# Notebook: a minibinder against dTDP-glucose 4,6-dehydratase

The target was dTDP-glucose 4,6-dehydratase from Bacteria, an enzyme that helps make the activated deoxysugars used in cell-surface polysaccharides. The chain used may be only one domain of it. The binder was a 93-residue minibinder, altered by substitutions tried one after another, each on the best design so far, called here the current lead.

The structures, and every effect on binding described here, were computed with a structure prediction model rather than measured; whether any of these designs really binds is unknown.

Target sequence: MEFVRKYGLDARIVRIFNTYGPRTDPADGRVVPNFVLRALRGEPLVIYGDGRQTRSLCYVSDMVRGLRLAMERDGLAGEVINLGNPDERSILELARLILELTGSPSTITFAPPRPDDPVRRCPDIAKARRLLGWEPAVSLLDGLRLTIAYFAETLDHAPAAGE

Starting binder sequence: MARRRRRLSEEQFEALKELAAENFDDESDESPGILRLPGGAILMIIADDEARVYRLRLYPGDFDIDDPDMEELHESSSLEAIFEALRRFLDRR

This is the structural model for those sequences.
Amino acid sequence: MEFVRKYGLDARIVRIFNTYGPRTDPADGRVVPNFVLRALRGEPLVIYGDGRQTRSLCYVSDMVRGLRLAMERDGLAGEVINLGNPDERSILELARLILELTGSPSTITFAPPRPDDPVRRCPDIAKARRLLGWEPAVSLLDGLRLTIAYFAETLDHAPAAGE
Amino acid sequence: MARRRRRLSEEQFEALKELAAENFDDESDESPGILRLPGGAILMIIADDEARVYRLRLYPGDFDIDDPDMEELHESSSLEAIFEALRRFLDRR
């Protein structure tokens, strides 16, 4: 019974920050799919609080590319690497941009703030830049266009389900 | 296509558990721990920050971003149970 020196263990941790896009499982980007779907349905976009809270949103293709680099690259044993987009946008800015891009007649409404809603979450991605040569490449504008196109097509082809 | 499973020392398991546990926090949405194995397989520990549920996943070859072959080896609210499952997988049974 013998174990190879380097332990044969090549472990790293990836911390995934707010991710959005057509599929949403790894990063729920709850605000983006909610606002997009409501805008496409002509329903009001609901902001909890005054909308000055921010999110740092990373498009899913950038996140997958970063994760692939973190899995493939040698020399990362014991590293913890943040993946995300440090471009902060307020929830109000996000809502307005989605209404503009969808051409939706939806209104913006406000509800009382949630007690646990984070004010901001902005990843420091300096390590990802240094160790992976990675940074997000998809702008919020372009990522939202792609996300909206996906949900619009999905709604057009969905069965007549009462949602 | 040789499978390579190696027993881990207690110190290695403690270090791996500590690395994974230090990254379960509410600052990120998800904190996958990625263990690269000899032969190209990948073991991944996924931590869900809301439910504090952990998942142990096996990717039998290099990760395929479009269509990964993945097997869910274990799921538990206990990180200890995840590491016991990991140990069993790495040990020959």

The site centred on a target strand, Ala11 to Phe17. On one side lay the target's N-terminal segment, with Phe3, Val4 and Tyr7; on another, a helix carrying Leu67, Arg68, Ala70 and Met71. Charge was plentiful: Arg12, Arg15, Arg30 and Arg121 were basic, Asp10 and Asp74 acidic.

In the starting design, the binder's first strand (residues 29 to 36) ran alongside the target strand, joined to it by backbone hydrogen bonds. The binder's first helix covered Leu9, Ala11 and Ile13, while its second strand reached Met71.

## Trial 1: I34V

Now, when it came to I34V, binding to the target was predicted to get worse. Ile34 sat in the binder's first strand, where its backbone bonded to that of target Arg12 and its side chain lay against the same residue. The variant's contacts could not be modelled with confidence. Valine is also greasy but smaller, so it may have covered the target less well. The current lead stayed as it was.

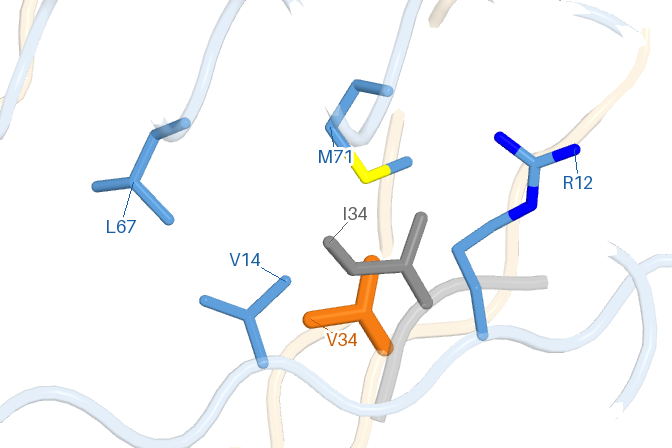
Close-up of I34V, with the old side chain in gray, the new one in orange and target residues Arg12, Val14, Leu67 and Met71 in blue. Each close-up shows one of several predicted models, with close polar atoms joined by dashes; only those that persist from model to model count as bonds in the text.

## Trial 2: I42L

The complex between the target and the I42L variant was predicted to bind less tightly than the current lead. Ile42, in the binder's second strand, had rested against target Met71. No reliable contacts could be assigned to Leu42. Both side chains are hydrophobic and of equal size, so the contacts did not explain the loss. Ile42 was kept.

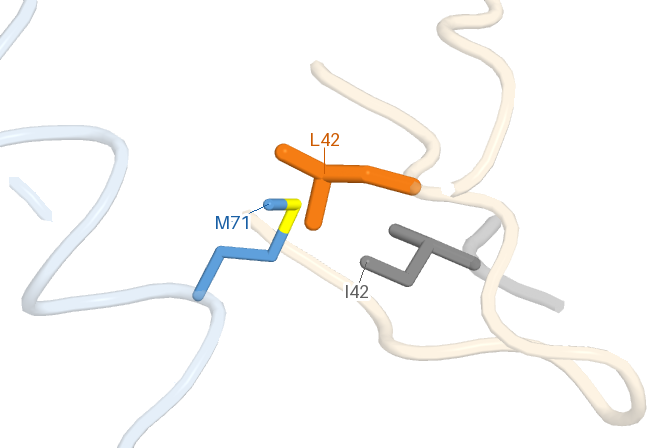
Close-up of I42L beside target residue Met71.

## Trial 3: N23Y

Provided N23Y was present, the binder's hold on the target was predicted to loosen. Asn23 lay near the end of the binder's first helix, touching target Ile13 and Val80. The model gave no dependable placement for the contacts of Tyr23. Tyrosine is much bulkier than asparagine, and the space here may not have suited it. The substitution was not carried forward.

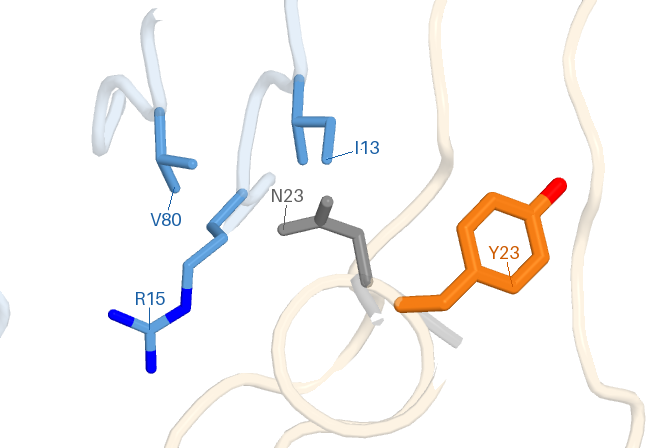
Close-up of N23Y, with target residues Ile13, Arg15 and Val80.

## Trial 4: D25P

Now, as for D25P, binding to the target was predicted to get worse. Asp25, in the loop after the first helix, had formed a salt bridge with target Arg15. Pro25 made only slight contact with target Arg15 and Arg121, and binder Arg36 also lost its hydrogen bond to the backbone of target Glu72. Proline has no charge to offer an arginine, which probably contributed to the loss. Asp25 remained in the current lead.

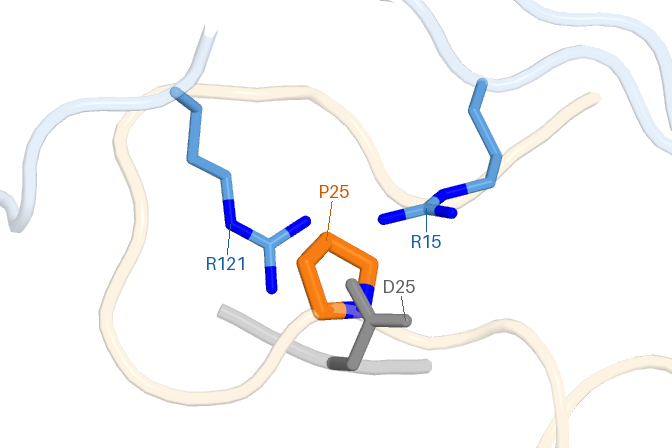
Close-up of D25P, with target residues Arg15 and Arg121.

## Trial 5: R36E

The complex between the target and the R36E variant was predicted to bind far less tightly than the current lead. Arg36, at the end of the binder's first strand, had formed salt bridges with target Asp10 and Asp74 and hydrogen bonds to the backbone of Glu72 and Arg73. These outweighed any drawback of sitting close to target Arg12, another positive charge. The new contacts could not be placed confidently, but glutamate would set a negative charge near two aspartates, a likely source of repulsion. Arg36 was retained.

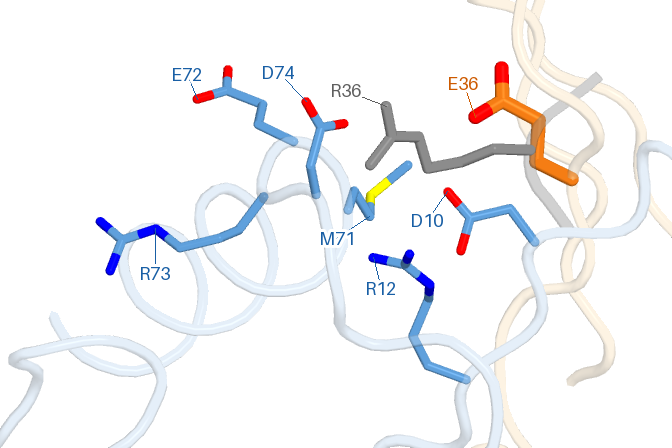
Close-up of R36E, the variant laid onto the earlier design's pose, with target residues Asp10, Arg12, Met71, Glu72, Arg73 and Asp74.

## Trial 6: L19F

With L19F present, the binder's hold on the target was predicted to tighten, and by a large margin. Leu19, on the binder's first helix, had touched target Ala11 and Ile13. Phe19 kept both and added Glu2, Val4, Arg12, Gly78 and Val80. Elsewhere, binder Tyr59 gained contact with target Met71, while Gln12 lost its contact with Tyr7. The larger aromatic ring probably filled this mostly greasy pocket more fully. L19F was carried forward, making this variant the current lead.

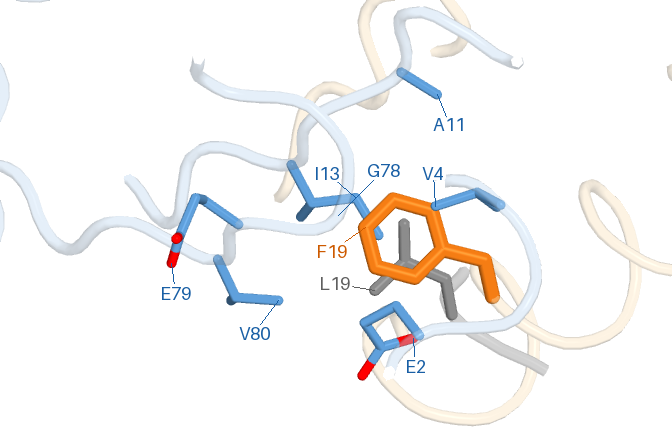
Close-up of L19F, with target residues Glu2, Val4, Ala11, Ile13, Gly78, Glu79 and Val80.

## Trial 7: I34V

Now, when I34V was tried again, this time on the lead carrying Phe19, binding to the target was predicted to get worse. Ile34 now lay against target Arg12, Ala70 and Met71. Val34 kept its backbone bonds to Arg12 and its contacts with Arg12 and Met71, but lost Ala70. Binder Glu18 gained a contact with target Phe3, evidently without making up the difference. The smaller side chain probably left the helix less well covered. Ile34 stayed.

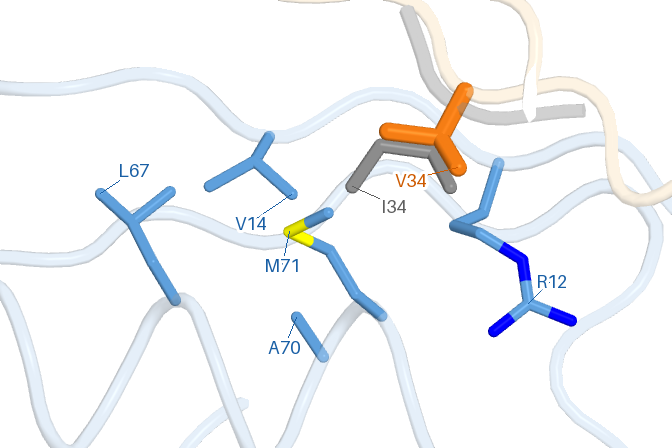
Close-up of I34V on the design carrying Phe19, with target residues Arg12, Val14, Leu67, Ala70 and Met71.

## Trial 8: S28M

The complex between the target and the S28M variant was predicted to bind far less tightly than the current lead. Ser28, in the loop just before the first strand, had nestled against target Arg15 and Phe17. Met28 held no lasting contact with the target, and neighbouring Asp29 lost its hydrogen bonds to the backbone of target Ile16 and Asn18. A long side chain may simply have been too large where a small one had fitted. Ser28 was kept.

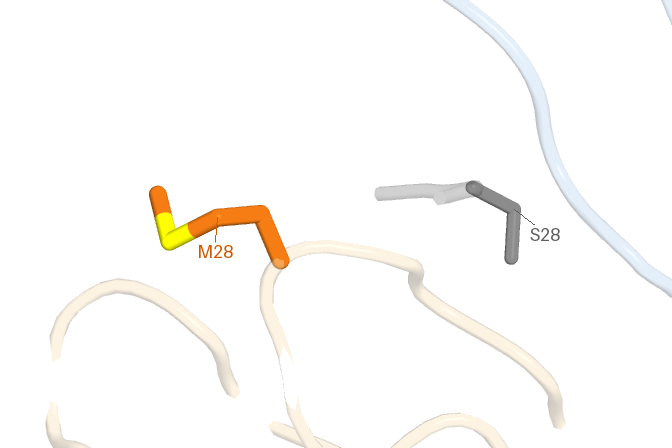
Close-up of S28M, the old binder laid onto the new pose, with no target residue close enough to be drawn.

## Trial 9: F24I

Provided F24I was present, the binder's hold on the target was predicted to loosen. Phe24, at the start of the loop after the first helix, had lain against target Ile13. Ile24 made no persistent contact there. Binder Leu8 also lost its contact with target Leu9, though Arg36 gained one with Asp74. Isoleucine is hydrophobic too, but lacks the broad aromatic ring, which may be why it fell short. The lead did not change.

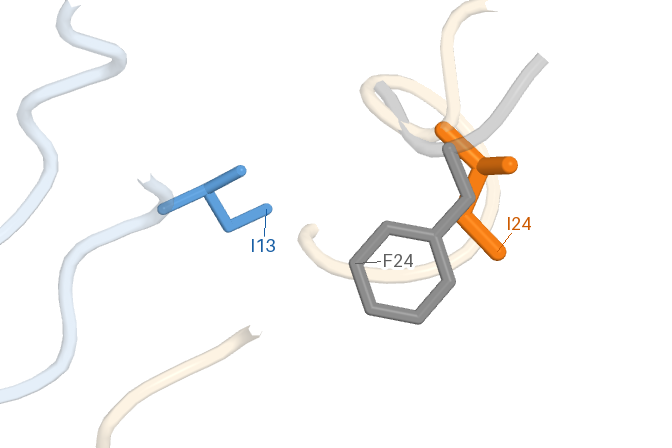
Close-up of F24I beside target residue Ile13.

## Trial 10: L35E

Now, turning to L35E, binding to the target was predicted to get far worse. Leu35, in the binder's first strand, had packed against target Ala11. Where Glu35 would sit against the target could not be settled with confidence. Exchanging a greasy side chain for a charged one beside alanine probably carried a cost, since the charge had no evident partner there. Leu35 remained.

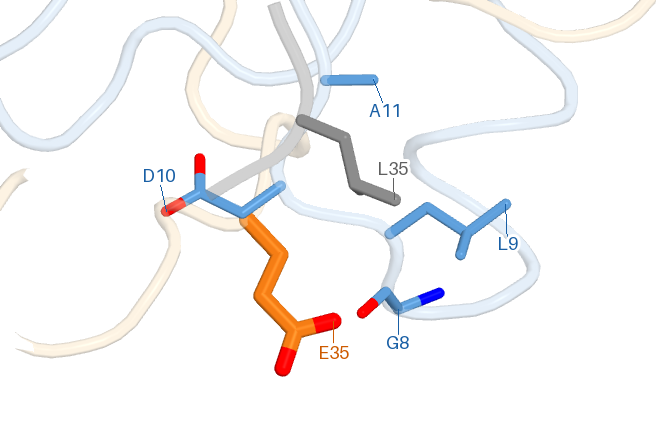
Close-up of L35E, the variant laid onto the earlier design's pose, with target residues Gly8, Leu9, Asp10 and Ala11.

## Trial 11: R36N

The complex between the target and the R36N variant was predicted to bind far less tightly than the current lead. Asn36 kept the backbone bonds to target Asp10, but the salt bridges to Asp10 and Asp74 and the side chain's hydrogen bonds to the backbone of Glu72 and Arg73 were gone. Binder Leu16 also lost target Leu9, and Asp29 lost its links to Asn18 and Arg30. Asparagine is shorter and uncharged, so it could not replace arginine's attraction to the aspartates. Arg36 was kept.

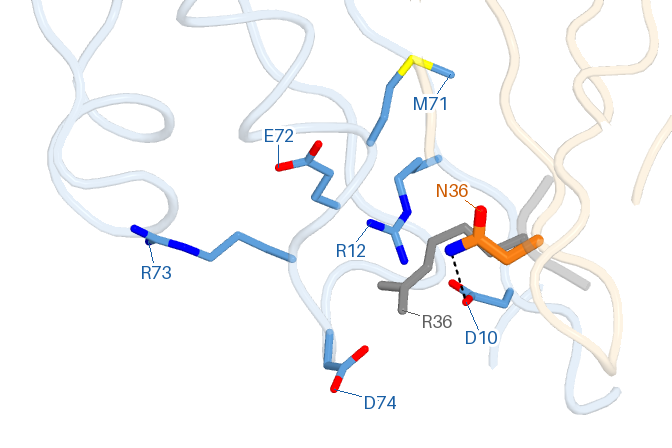
Close-up of R36N, with target residues Asp10, Arg12, Met71, Glu72, Arg73 and Asp74.

## Trial 12: I34Y

With I34Y in place, the binder's hold on the target was predicted to loosen greatly. Tyr34 kept the backbone bonds to target Arg12 and the contacts with Arg12 and Met71, and gained Val14, but lost Ala70. Binder Met44 and Tyr59 both came away from Met71, while Gln12 gained Tyr7. The bulkier ring may have crowded the binder's other side chains away from Met71. Ile34 stayed in the lead.

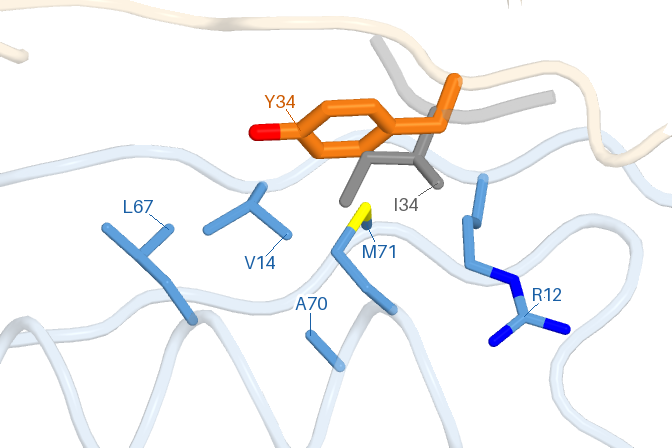
Close-up of I34Y, with target residues Arg12, Val14, Leu67, Ala70 and Met71.

## Trial 13: N23V

Now, with regard to N23V, binding to the target was predicted to get far worse. Val23 still touched target Ile13 and Val80, as Asn23 had, but the hydrogen bond to Arg15 was missing. Binder Phe24 lost Ile13 and Tyr59 lost Met71, while Gln12 gained Tyr7. Valine's side chain cannot hydrogen-bond, so a polar residue may matter here even between greasy neighbours. Asn23 was retained.

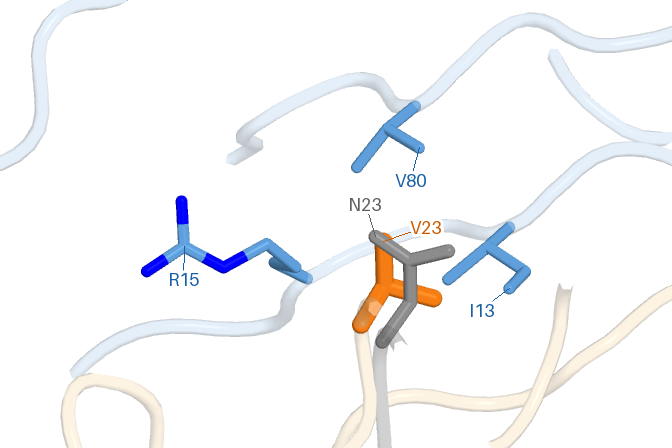
Close-up of N23V, with target residues Ile13, Arg15 and Val80.

## Trial 14: P32Y

The complex between the target and the P32Y variant was predicted to bind more tightly than the current lead. Pro32, midway along the binder's first strand, had bonded through its backbone to target Val14 and packed against Val14 and Ile16. Tyr32 kept the backbone bonding and the contact with Ile16, giving up side-chain packing on Val14 for a new contact with Leu67. The larger aromatic side chain probably gained by reaching that leucine. P32Y was carried forward, joining L19F in the current lead.

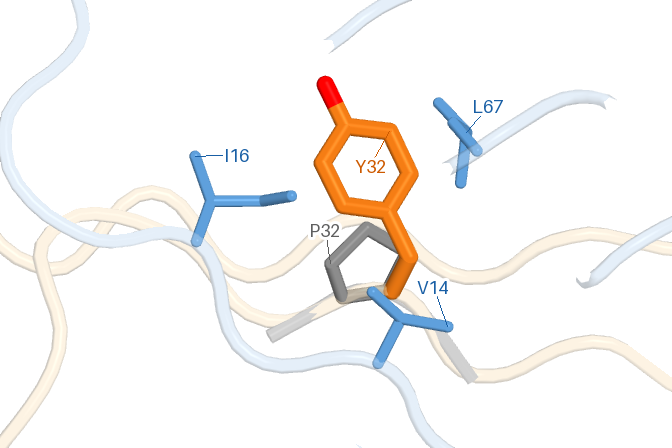
Close-up of P32Y, with target residues Val14, Ile16 and Leu67.

## Trial 15: E27D

Provided E27D was present, the binder's hold on the target was predicted to stay about the same. Glu27, in the loop before the first strand, had bonded through its backbone to target Arg121. Asp27 instead formed a salt bridge with Arg121, and neighbouring Asp26 gained one with Arg15. Both side chains are acidic, which may be why the exchange made little difference, though the new salt bridges brought no predicted gain. Glu27 was kept.

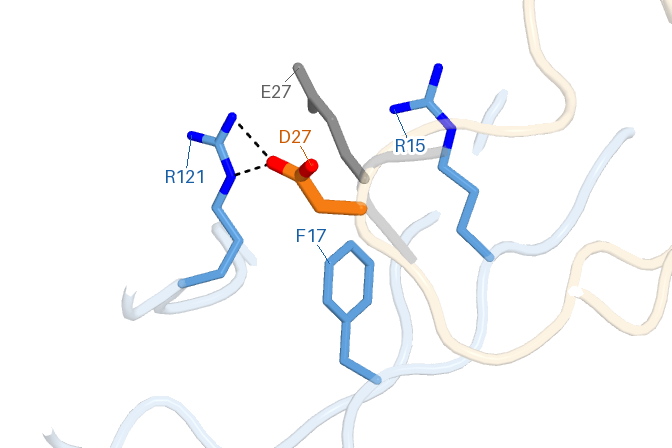
Close-up of E27D, with target residues Arg15, Phe17 and Arg121.

## The final design

The best design overall was the one carrying L19F and P32Y, predicted to bind far more tightly than the starting design, with a confidently modelled interface.

Final binder sequence: MARRRRRLSEEQFEALKEFAAENFDDESDESYGILRLPGGAILMIIADDEARVYRLRLYPGDFDIDDPDMEELHESSSLEAIFEALRRFLDRR

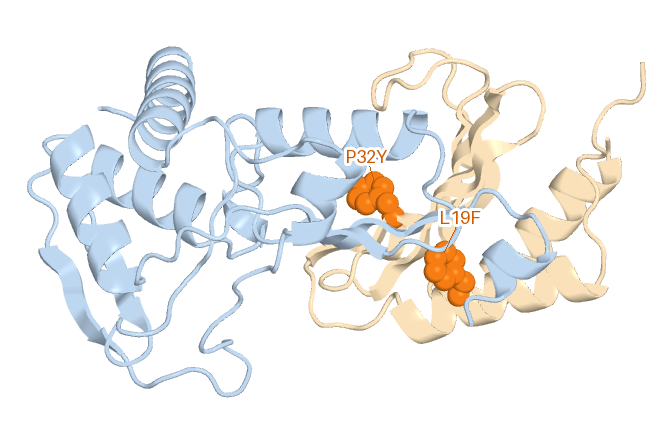
The whole final complex, with the target in pale blue, the binder in pale orange and the side chains that differ from the start shown as orange spheres.

## What this target wants from a binder

The predictions favor a binder strand paired with the target's Ala11 to Phe17 strand, and a helix covering the greasy surface beside it. At position 19 on that helix, a large aromatic was favored over leucine. Phenylalanine was also preferred at 24, against Ile13, and asparagine at 23, where both tyrosine and valine lost ground.

Along the strand, position 36 calls for arginine, facing Asp10 and Asp74; neither a negative nor a neutral replacement served. Position 34 suits isoleucine, with valine too small and tyrosine apparently too large. Position 32 gained from tyrosine reaching Leu67, and position 35 favors leucine over a charge. At 42, isoleucine was preferred to leucine for reasons the contacts leave open.

In the loop, acidic residues suit the basic patch of Arg15 and Arg121: aspartate was preferred to proline at 25, while glutamate and aspartate were about equal at 27. Serine at 28 is best left small. Above all, the predictions advise against placing negative charge near Asp10 and Asp74, or bulk where the strand and its loop sit close to the target.